Mutating an antibody Fv against a DUF2158 domain-containing protein

The target, a DUF2158 domain-containing protein from Alphaproteobacteria: MSQKFQTGDLVRLRSGGPTMTIVQVIKSFGGGESDVRCNWFAEAKGEQKVSESVFPMAALEAASKPSDE

The starting antibody Fv: VH: QVQLQQWGAGLLKPSETLSLTCAVYGVSFSNYFDYWIRQPPGKGLEWIGEIDHDRSTNYNPSLKSRVTISVDTSKNQFSLKLSSVTAADTAVYYCAREEVSEVYGDDSKLAIWGQGTMVTVSS VL: DIQMTQSPSSLSASVGDRVTITCRASQSILFALNWYQQKPGKAPKLLIYAADVLMSGVPSRFSGSGSGTDFTLTISSLQPEDFATYYCQQTDDDHGTFGQGTKLEIK

The two are predicted to dock like this:
């Protein structure tokens, strides 16, 4: 069984990068849950912005809130 | 790269069981979903069901009582059985595979389809 | 059940035109929507998933937008090879319902 995540979970890419929040679990072809839409904070020109993208669930691992580390 | 080839009987009588096979060729990711989709002549698409790499199945509730999707890992093949066919099951049937990488990038999600098999159920 | 309604059913356009095709869900599906292209006699091809994520190898002139119930597929500069029928599909439940299709004809 692949790791399953749900909306509200904190995750990061297995390859590295920021901690992200899952905002939607997305089904593939109407069946399996293969993708998640995430958002995260990114900095651009000295301002913190919320970024959003879709990631394969298989490319993610569980993470913890960065400010509590 | 990954390719799909499908085959099976294309002409059936009512009440028979439709049986199609799809073979997967090429080296692929370890996370994938295998699907069956159909398209009646001149009409739109209908998702039939899936089986994933862990052999977990999920079927369209409209067809669920008649559908079985199975896999033969030794042959790298998956199959569709649809029992008790009627003329309403006449369609082109496609197998498809969605592959997902554990490493995010441009090629992290792939979708590949078989060539299609026309299945006609006589009236 | 979730119904998916595409608009228009067909359209004709010239090479270079900007084309938009819409898809409406009968209830919110958030971003759970795919777009497919199908040429005559060929299997469908997944262009966009999760409403706005372009598949690898799909030309950048294709884009998707929308969330909730209203979604749009856009072709920014139509090319001759874009002649096809386009389908949306909701992926919010186990029915995986497709729209009825939009036939795009190139003038």
């Amino acid at each position: 069984m692949s790791q399953k995540f749900q909306t509200g979970d904190l995750v990061r890419l297995r390859s590295g990068g920021p901690t992200m929040t899952i905002v939607q679990v997305i089904k593939s072809f109407g069946g399996g849950e293969s993708d998640v839409r995430c958002n995260w904070f990114a900095e651009a020109k000295g301002e913190q912005k919320v970024s959003e993208s879709v990631f394969p669930m298989a490319a993610l691992e569980a993470a913890s809130k960065p400010s509590d580390e | 790269q990954v390719q799909l080839q499908q085959w099976g009987a294309g002409l059936l009588k009512p009440s028979e069981t439709l049986s199609l096979t799809c073979a997967v060729y090429g080296v692929s990711f370890s996370n994938y979903f295998d699907y069956w989709i159909r398209q009646p002549p001149g009409k739109g698409l209908e998702w039939i069901g899936e089986i994933d790499h862990d052999r977990s199945t999920n079927y369209n509730p409209s067809l669920k009582s008649r559908v079985t999707i199975s896999v033969d890992t030794s042959k790298n093949q998956f199959s569709l059985k649809l029992s008790s066919v009627t003329a309403a099951d006449t369609a082109v049937y496609y197998c498809a595979r969605e592959e997902v990488s554990e490493v995010y990038g441009d090629d992290s999600k792939l979708a590949i389809w078989g060539q299609g098999t026309m299945v006609t159920v006589s009236s | 059940d979730i119904q998916m309604t595409q608009s228009p059913s067909s359209l004709s356009a010239s090479v270079g035109d900007r084309v938009t095709i819409t898809c409406r869900a009968s209830q919110s599906i958030l971003f759970a929507l795919n777009w497919y292209q199908q040429k005559p006699g060929k299997a469908p091809k997944l262009l966009i998933y999760a409403a706005d994520v372009l598949m690898s190898g799909v030309p950048s002139r294709f884009s998707g937008s929308g969330s909730g119930t209203d979604f749009t597929l856009t072709i920014s500069s139509l090319q001759p090879e874009d002649f096809a029928t386009y389908y949306c599909q909701q992926t919010d439940d186990d029915h995986g319902t497709f729209g009825q299709g939009t036939k795009l004809e190139i003038k």

The site comprised a target loop from Lys27 to Glu33, neighbouring strands carrying Gln24, Ile26, Ser34, Asp35, Arg37 and Val54 to Pro56, and helical Ala58. Both antibody chains met the loop at Phe29. Antibody residues are marked VH or VL and numbered sequentially along each chain; unmarked residues belong to the target. All structures and binding outcomes here were computed, not measured.

1. VH E98F + VH K109R was predicted to strengthen binding. VH Glu98 had hydrogen-bonded to Ser28 and Ser34 but lay near the like-charged Asp35; phenylalanine instead packed against both serines and Phe29. VH Arg109 kept the lysine's salt bridge to Asp35, reached Pro56 and hydrogen-bonded to the Val54 backbone. Less repulsion and closer packing may both have helped, and both mutations were carried forward.

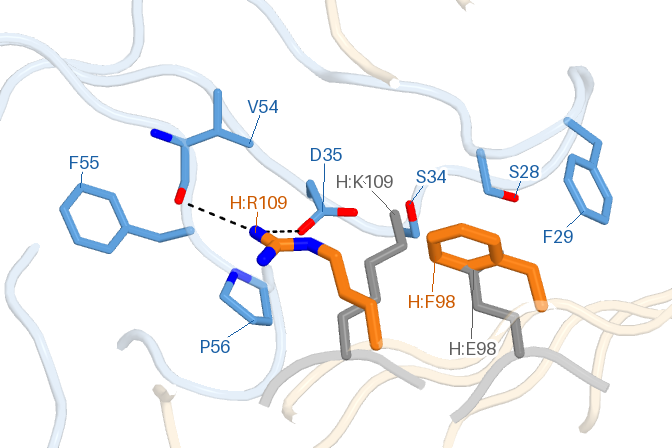
VH E98F + VH K109R near Ser28, Phe29, Asp35 and Val54, with old side chains gray, new ones orange and target residues blue. These views use one predicted model apiece and draw its polar contacts as dashes; the description keeps to bonds found in a majority of the models.

2. VH R109S + VL A50Y weakened predicted binding sharply, and the complex could not be modelled reliably. Serine cannot replace the salt bridge from VH Arg109 to Asp35, while tyrosine may have been too large for the space VL Ala50 occupied against Ile26 and Val54. Neither mutation was kept.

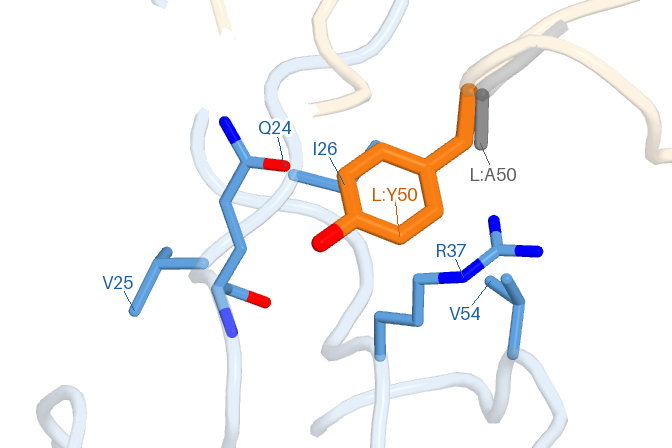
VL A50Y, laid onto the earlier design's pose, beside Ile26, Arg37 and Val54.

3. With VH F33Q + VL F31N, binding was predicted to be much weaker, and the variant was dropped. VH Phe33 had covered Gly32, Glu33 and Ser34, and VL Phe31 had rested against Arg37. No dependable structure emerged, but polar amides were probably poor substitutes for these flat rings.

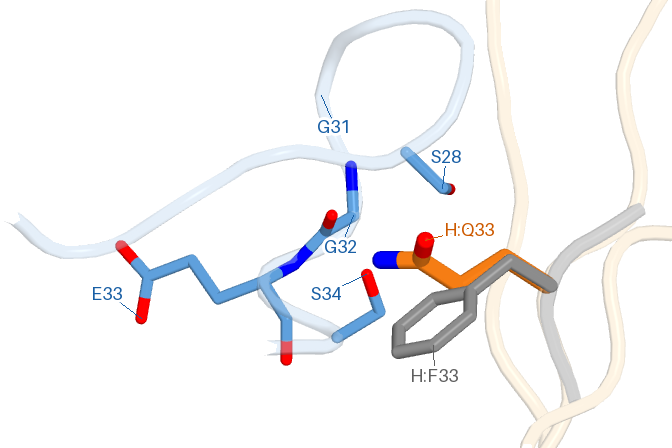
VH F33Q, laid onto the earlier design's pose, beside Gly32, Glu33 and Ser34.

4. VH S108T + VL V53A + VL T91L was predicted to weaken binding greatly and was discarded. VH Ser108 had only grazed Pro56, whereas VL Val53 had packed against Val54 and VL Thr91 had hydrogen-bonded to the Lys27 backbone. Alanine offers less surface and leucine lacks a hydroxyl, but the variant's uncertain placement left the cause open.

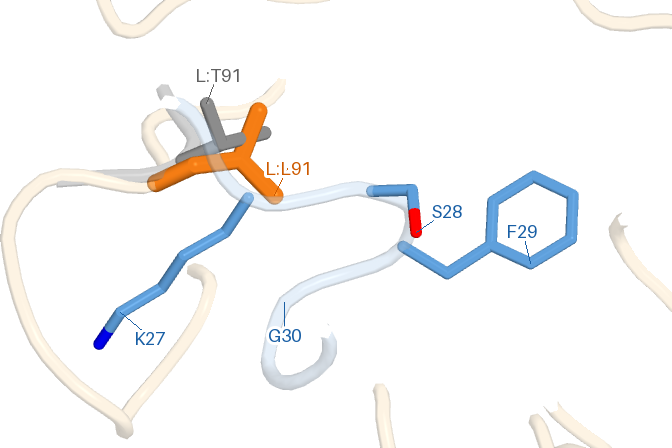
VL T91L beside target residues Lys27 to Gly30.

5. Predicted binding fell steeply with VH F98Q + VL D52L, which gave no trustworthy complex and was set aside. Glutamine removed the ring lying against Phe29, and leucine removed the charge paired with Arg37. Either loss could have been responsible.

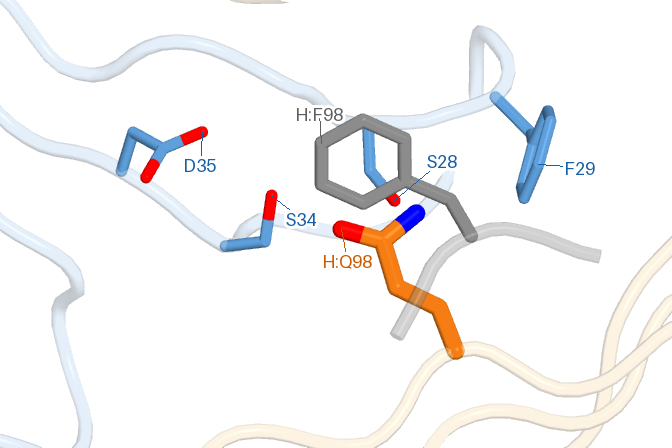
VH F98Q near Ser28, Phe29, Ser34 and Asp35.

6. VH F98E + VH E102D also weakened predicted binding severely and was rejected. The first mutation presumably put an acid back near Asp35, and the second shortened a side chain that had leaned on Ala58. The antibody could no longer be placed with confidence, although the starting design had accommodated VH Glu98.

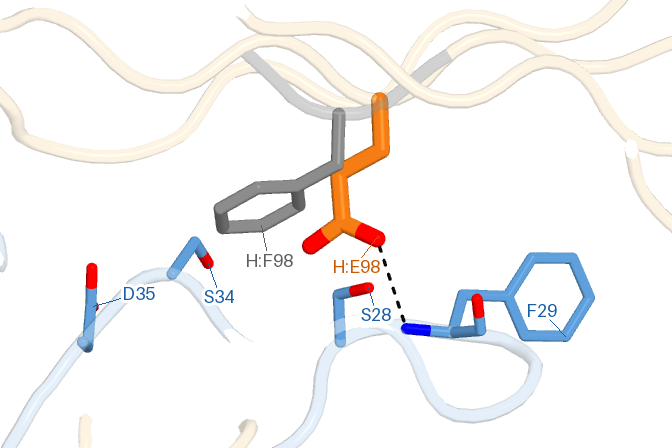
VH F98E near Ser28, Phe29, Ser34 and Asp35.

7. VH Y104N + VL I29T was predicted to strengthen binding and became the best design so far. VH Asn104 touched Leu13, Phe55 and Pro56 as the tyrosine had, and VL Thr29 kept a backbone hydrogen bond to Gln24. Elsewhere, VL Ala50 lost contact with Val54, and VL Thr91 lost its hydrogen bond to Lys27. The contacts did not explain the gain.

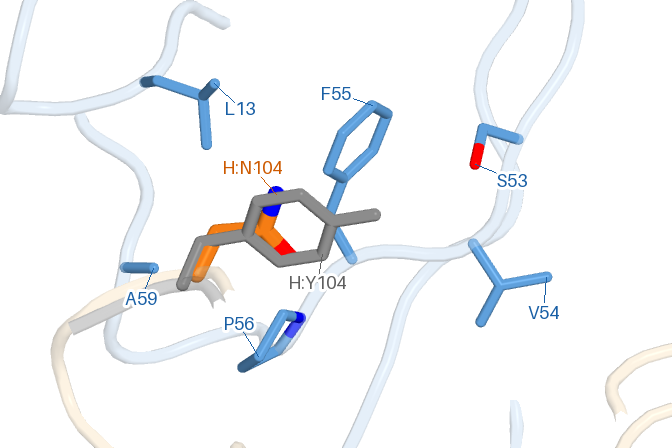
VH Y104N beside Leu13, Phe55 and Pro56.

8. For VH F29S + VH V103T, the prediction was much weaker binding, so neither stayed. VH position 29 had no steady target contact before or after, and VH position 103 remained at the fringe near Ala59. VL Ala50 regained Val54, but VH Tyr35 lost its hydrogen bond and packing with Gly30. VH Phe29 may have supported CDR-H1 from within.

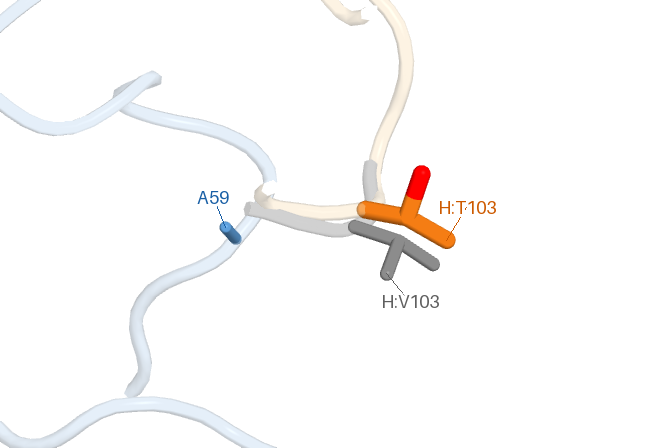
VH V103T next to Ala59.

9. VH V100L + VL D52Q was predicted to weaken binding and was not adopted. Leucine retained the valine's contact with Ser34 but lost Pro56. Neutral VL Gln52 only brushed Arg37, where aspartate had formed a salt bridge, and the hydrogen bond from the VL Ala50 backbone to Arg37 disappeared too. New CDR-L3 contacts with Lys27 and Gly31 apparently did not compensate.

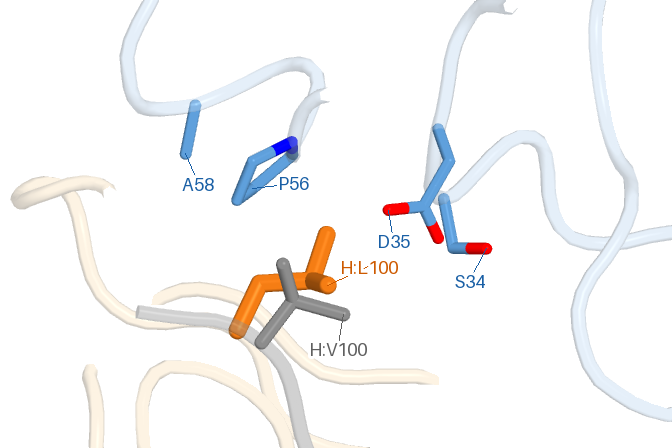
VH V100L near Ser34, Asp35 and Pro56.

10. A large drop in predicted binding followed VH R97K + VL A32R, and the pair was abandoned. VH Arg97 had only skimmed Phe29, as VL Ala32 had Gln24. With no reliable model of the variant, crowding by the much longer VL Arg32 was only a guess.

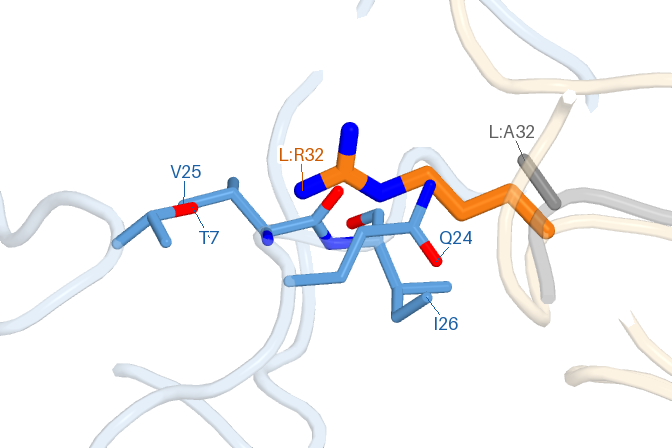
VL A32R, laid onto the earlier design's pose, near Gln24, Val25 and Ile26.

11. VH N31I + VH R55G + VL T29I strengthened predicted binding, and all three were carried forward. VH Ile31 grazed Ala58 as asparagine had, VH position 55 still made no steady contact, and the restored VL Ile29 kept its backbone bond to Gln24. The VH Glu102 backbone gained a hydrogen bond to Arg14, while VH Asn58 eased away from Gly31. The benefit may have been indirect and could not be assigned to one mutation.

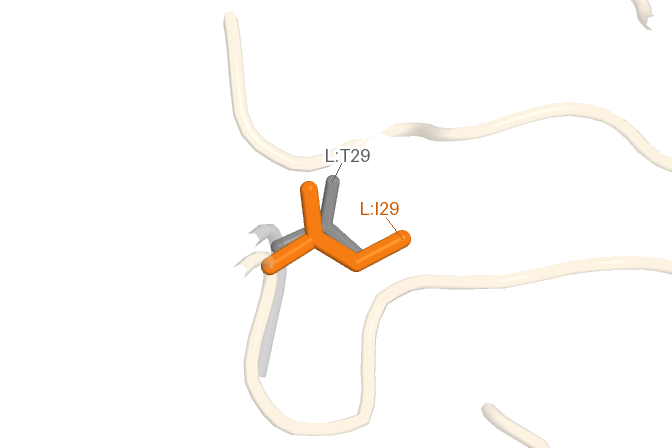
VL T29I, with no target residue close enough to be drawn.

12. VL L30G + VL T91A was predicted to bind more weakly than the best design so far, which stayed in place. Glycine gave up most of the leucine's packing against Gln24, and alanine most of the threonine's against Lys27 and Gly30. Hydrogen bonds from VH Tyr35 to Phe29 and VL Asp92 to Gln24 also went. These losses seemed to outweigh new VH contacts at Gly31 and Gly32.

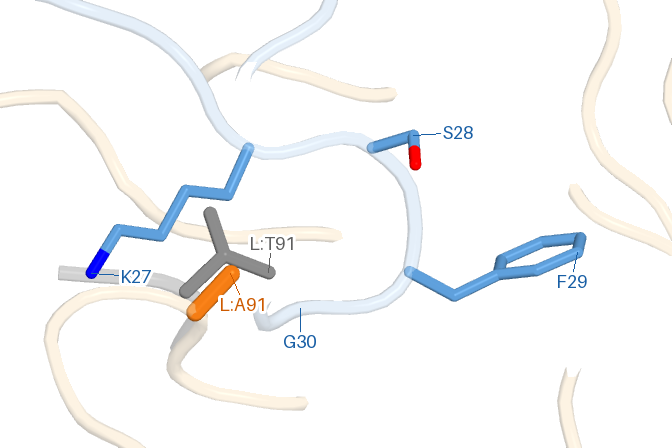
VL T91A beside target residues Lys27 to Gly30.

13. Binding was predicted to weaken greatly with VH F33T + VL T91N, which was discarded without a credible pose. Threonine probably could not span Gly32 to Ser34 as the VH ring had, and asparagine may have fitted Lys27 and Gly30 less snugly than the branched VL Thr91.

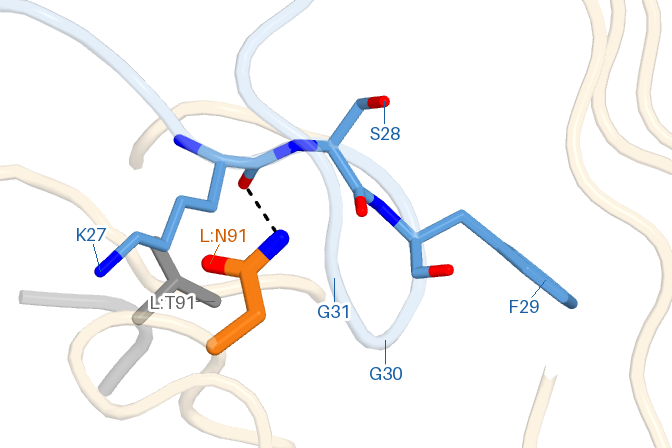
VL T91N beside target residues Lys27 to Gly31.

14. VH V100L + VL Y49R weakened predicted binding and was not kept. VL Tyr49, a framework residue, had packed against Ile26, Ser28 and Asp35 and hydrogen-bonded to Ser34, Asp35 and the Ser28 backbone. Arginine replaced that network with a salt bridge to Asp35, probably a poor exchange despite the matching charge. VH Leu100 again lost Pro56, so it may have shared the cost.

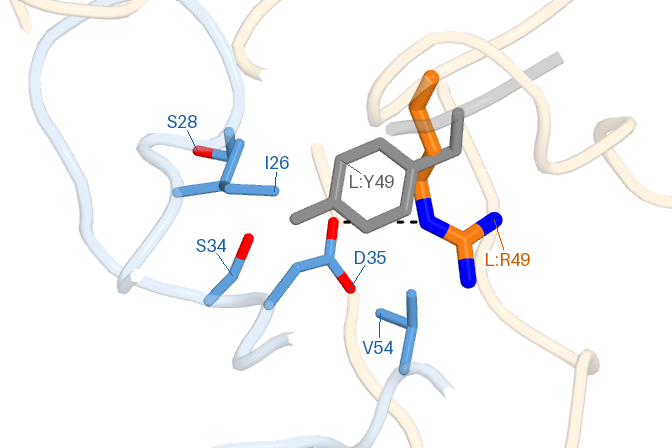
VL Y49R among Ile26, Ser28, Ser34 and Asp35.

15. VL F31Y + VL A32S + VL T91E was predicted to weaken binding severely, left the pose unresolved and was dropped. The first two mutations added hydroxyls near Arg37 and Gln24. The third put a longer, charged side chain where threonine had fitted against Lys27 and Gly30; burying it may have cost more than the nearby lysine could repay.

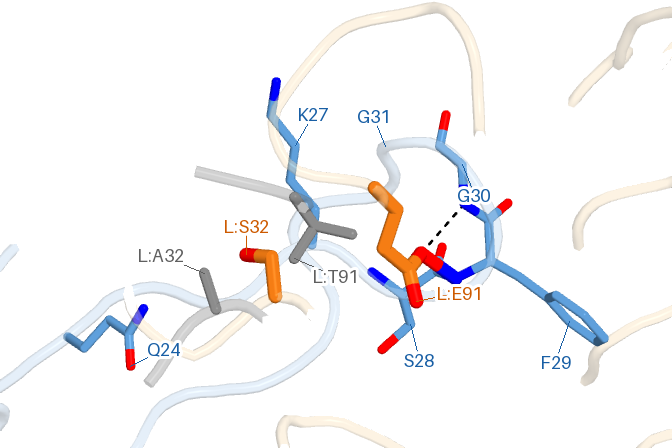
VL T91E + VL A32S near Gln24 and Lys27 to Gly31.

16. With VH N58E + VL A50M, predicted binding was far weaker, and neither was retained. VH Glu58 lost the asparagine's faint contact with Gly31. VL Met50 kept the contacts with Ile26 and Arg37 and reached Gln24, but hydrogen bonds from VL Asp92 to Gln24 and VH Glu102 to Arg14 vanished. The added bulk may have disturbed the fit around Gln24.

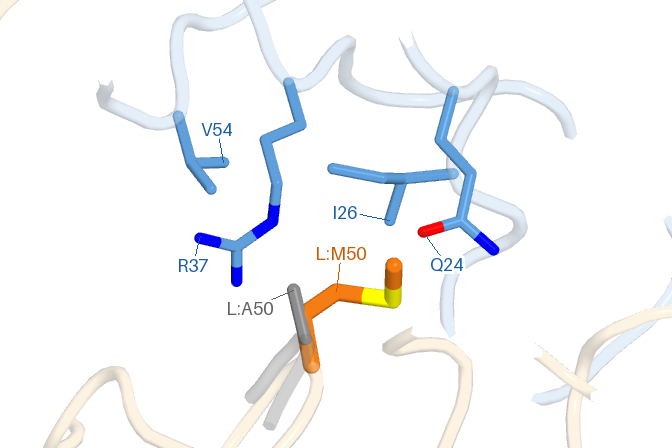
VL A50M beside Gln24, Ile26, Arg37 and Val54.

17. VH R97Y + VL D52F brought a large predicted loss of binding and was rejected. Phenylalanine could not preserve the salt bridge from VL Asp52 to Arg37, and replacing VH Arg97, only lightly in touch with Phe29, may have altered the base of CDR-H3. The modelled complex was too uncertain to distinguish these explanations.

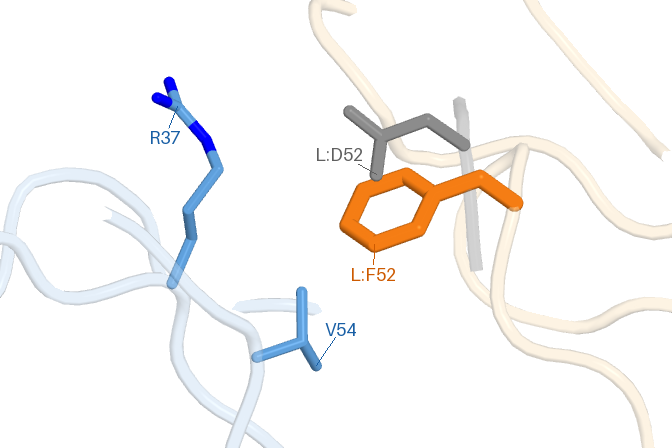
VL D52F beside Arg37 and Val54.

The best design overall was variant 11, with VH N31I + R55G + E98F + Y104N + K109R and the starting VL. It was predicted to bind far more strongly than the starting design, with moderate confidence in the modelled interface.

Its sequence: VH: QVQLQQWGAGLLKPSETLSLTCAVYGVSFSIYFDYWIRQPPGKGLEWIGEIDHDGSTNYNPSLKSRVTISVDTSKNQFSLKLSSVTAADTAVYYCARFEVSEVNGDDSRLAIWGQGTMVTVSS VL: DIQMTQSPSSLSASVGDRVTITCRASQSILFALNWYQQKPGKAPKLLIYAADVLMSGVPSRFSGSGSGTDFTLTISSLQPEDFATYYCQQTDDDHGTFGQGTKLEIK

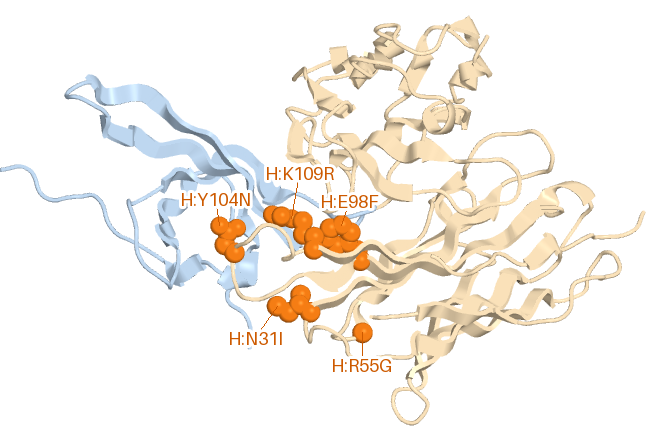
The whole final complex, with the target pale blue, the antibody pale orange and side chains differing from the start as orange spheres.

The predictions favored an aromatic, largely nonpolar pocket around target Phe29, lined by VH Tyr35, Phe98 and Trp113 and VL Tyr36 and Leu46. Beside it, they favored complementary charges: VH Arg109 against Asp35 and VL Asp52 against Arg37, with the untested VL Asp94 facing Lys27. Rings at VH Phe33, VL Phe31 and VL Tyr49 supplied broad packing, while compact side chains suited VH Val100, VL Ala50 and VL Thr91.

The predictions disfavored variants that put an acid near Asp35, removed the charge facing Arg37, stripped those rings or replaced those compact residues. Because mutations always came in groups, each preference remained an inference, best supported at VL Asp52 and VL Thr91, where several different replacements all accompanied weaker predicted binding.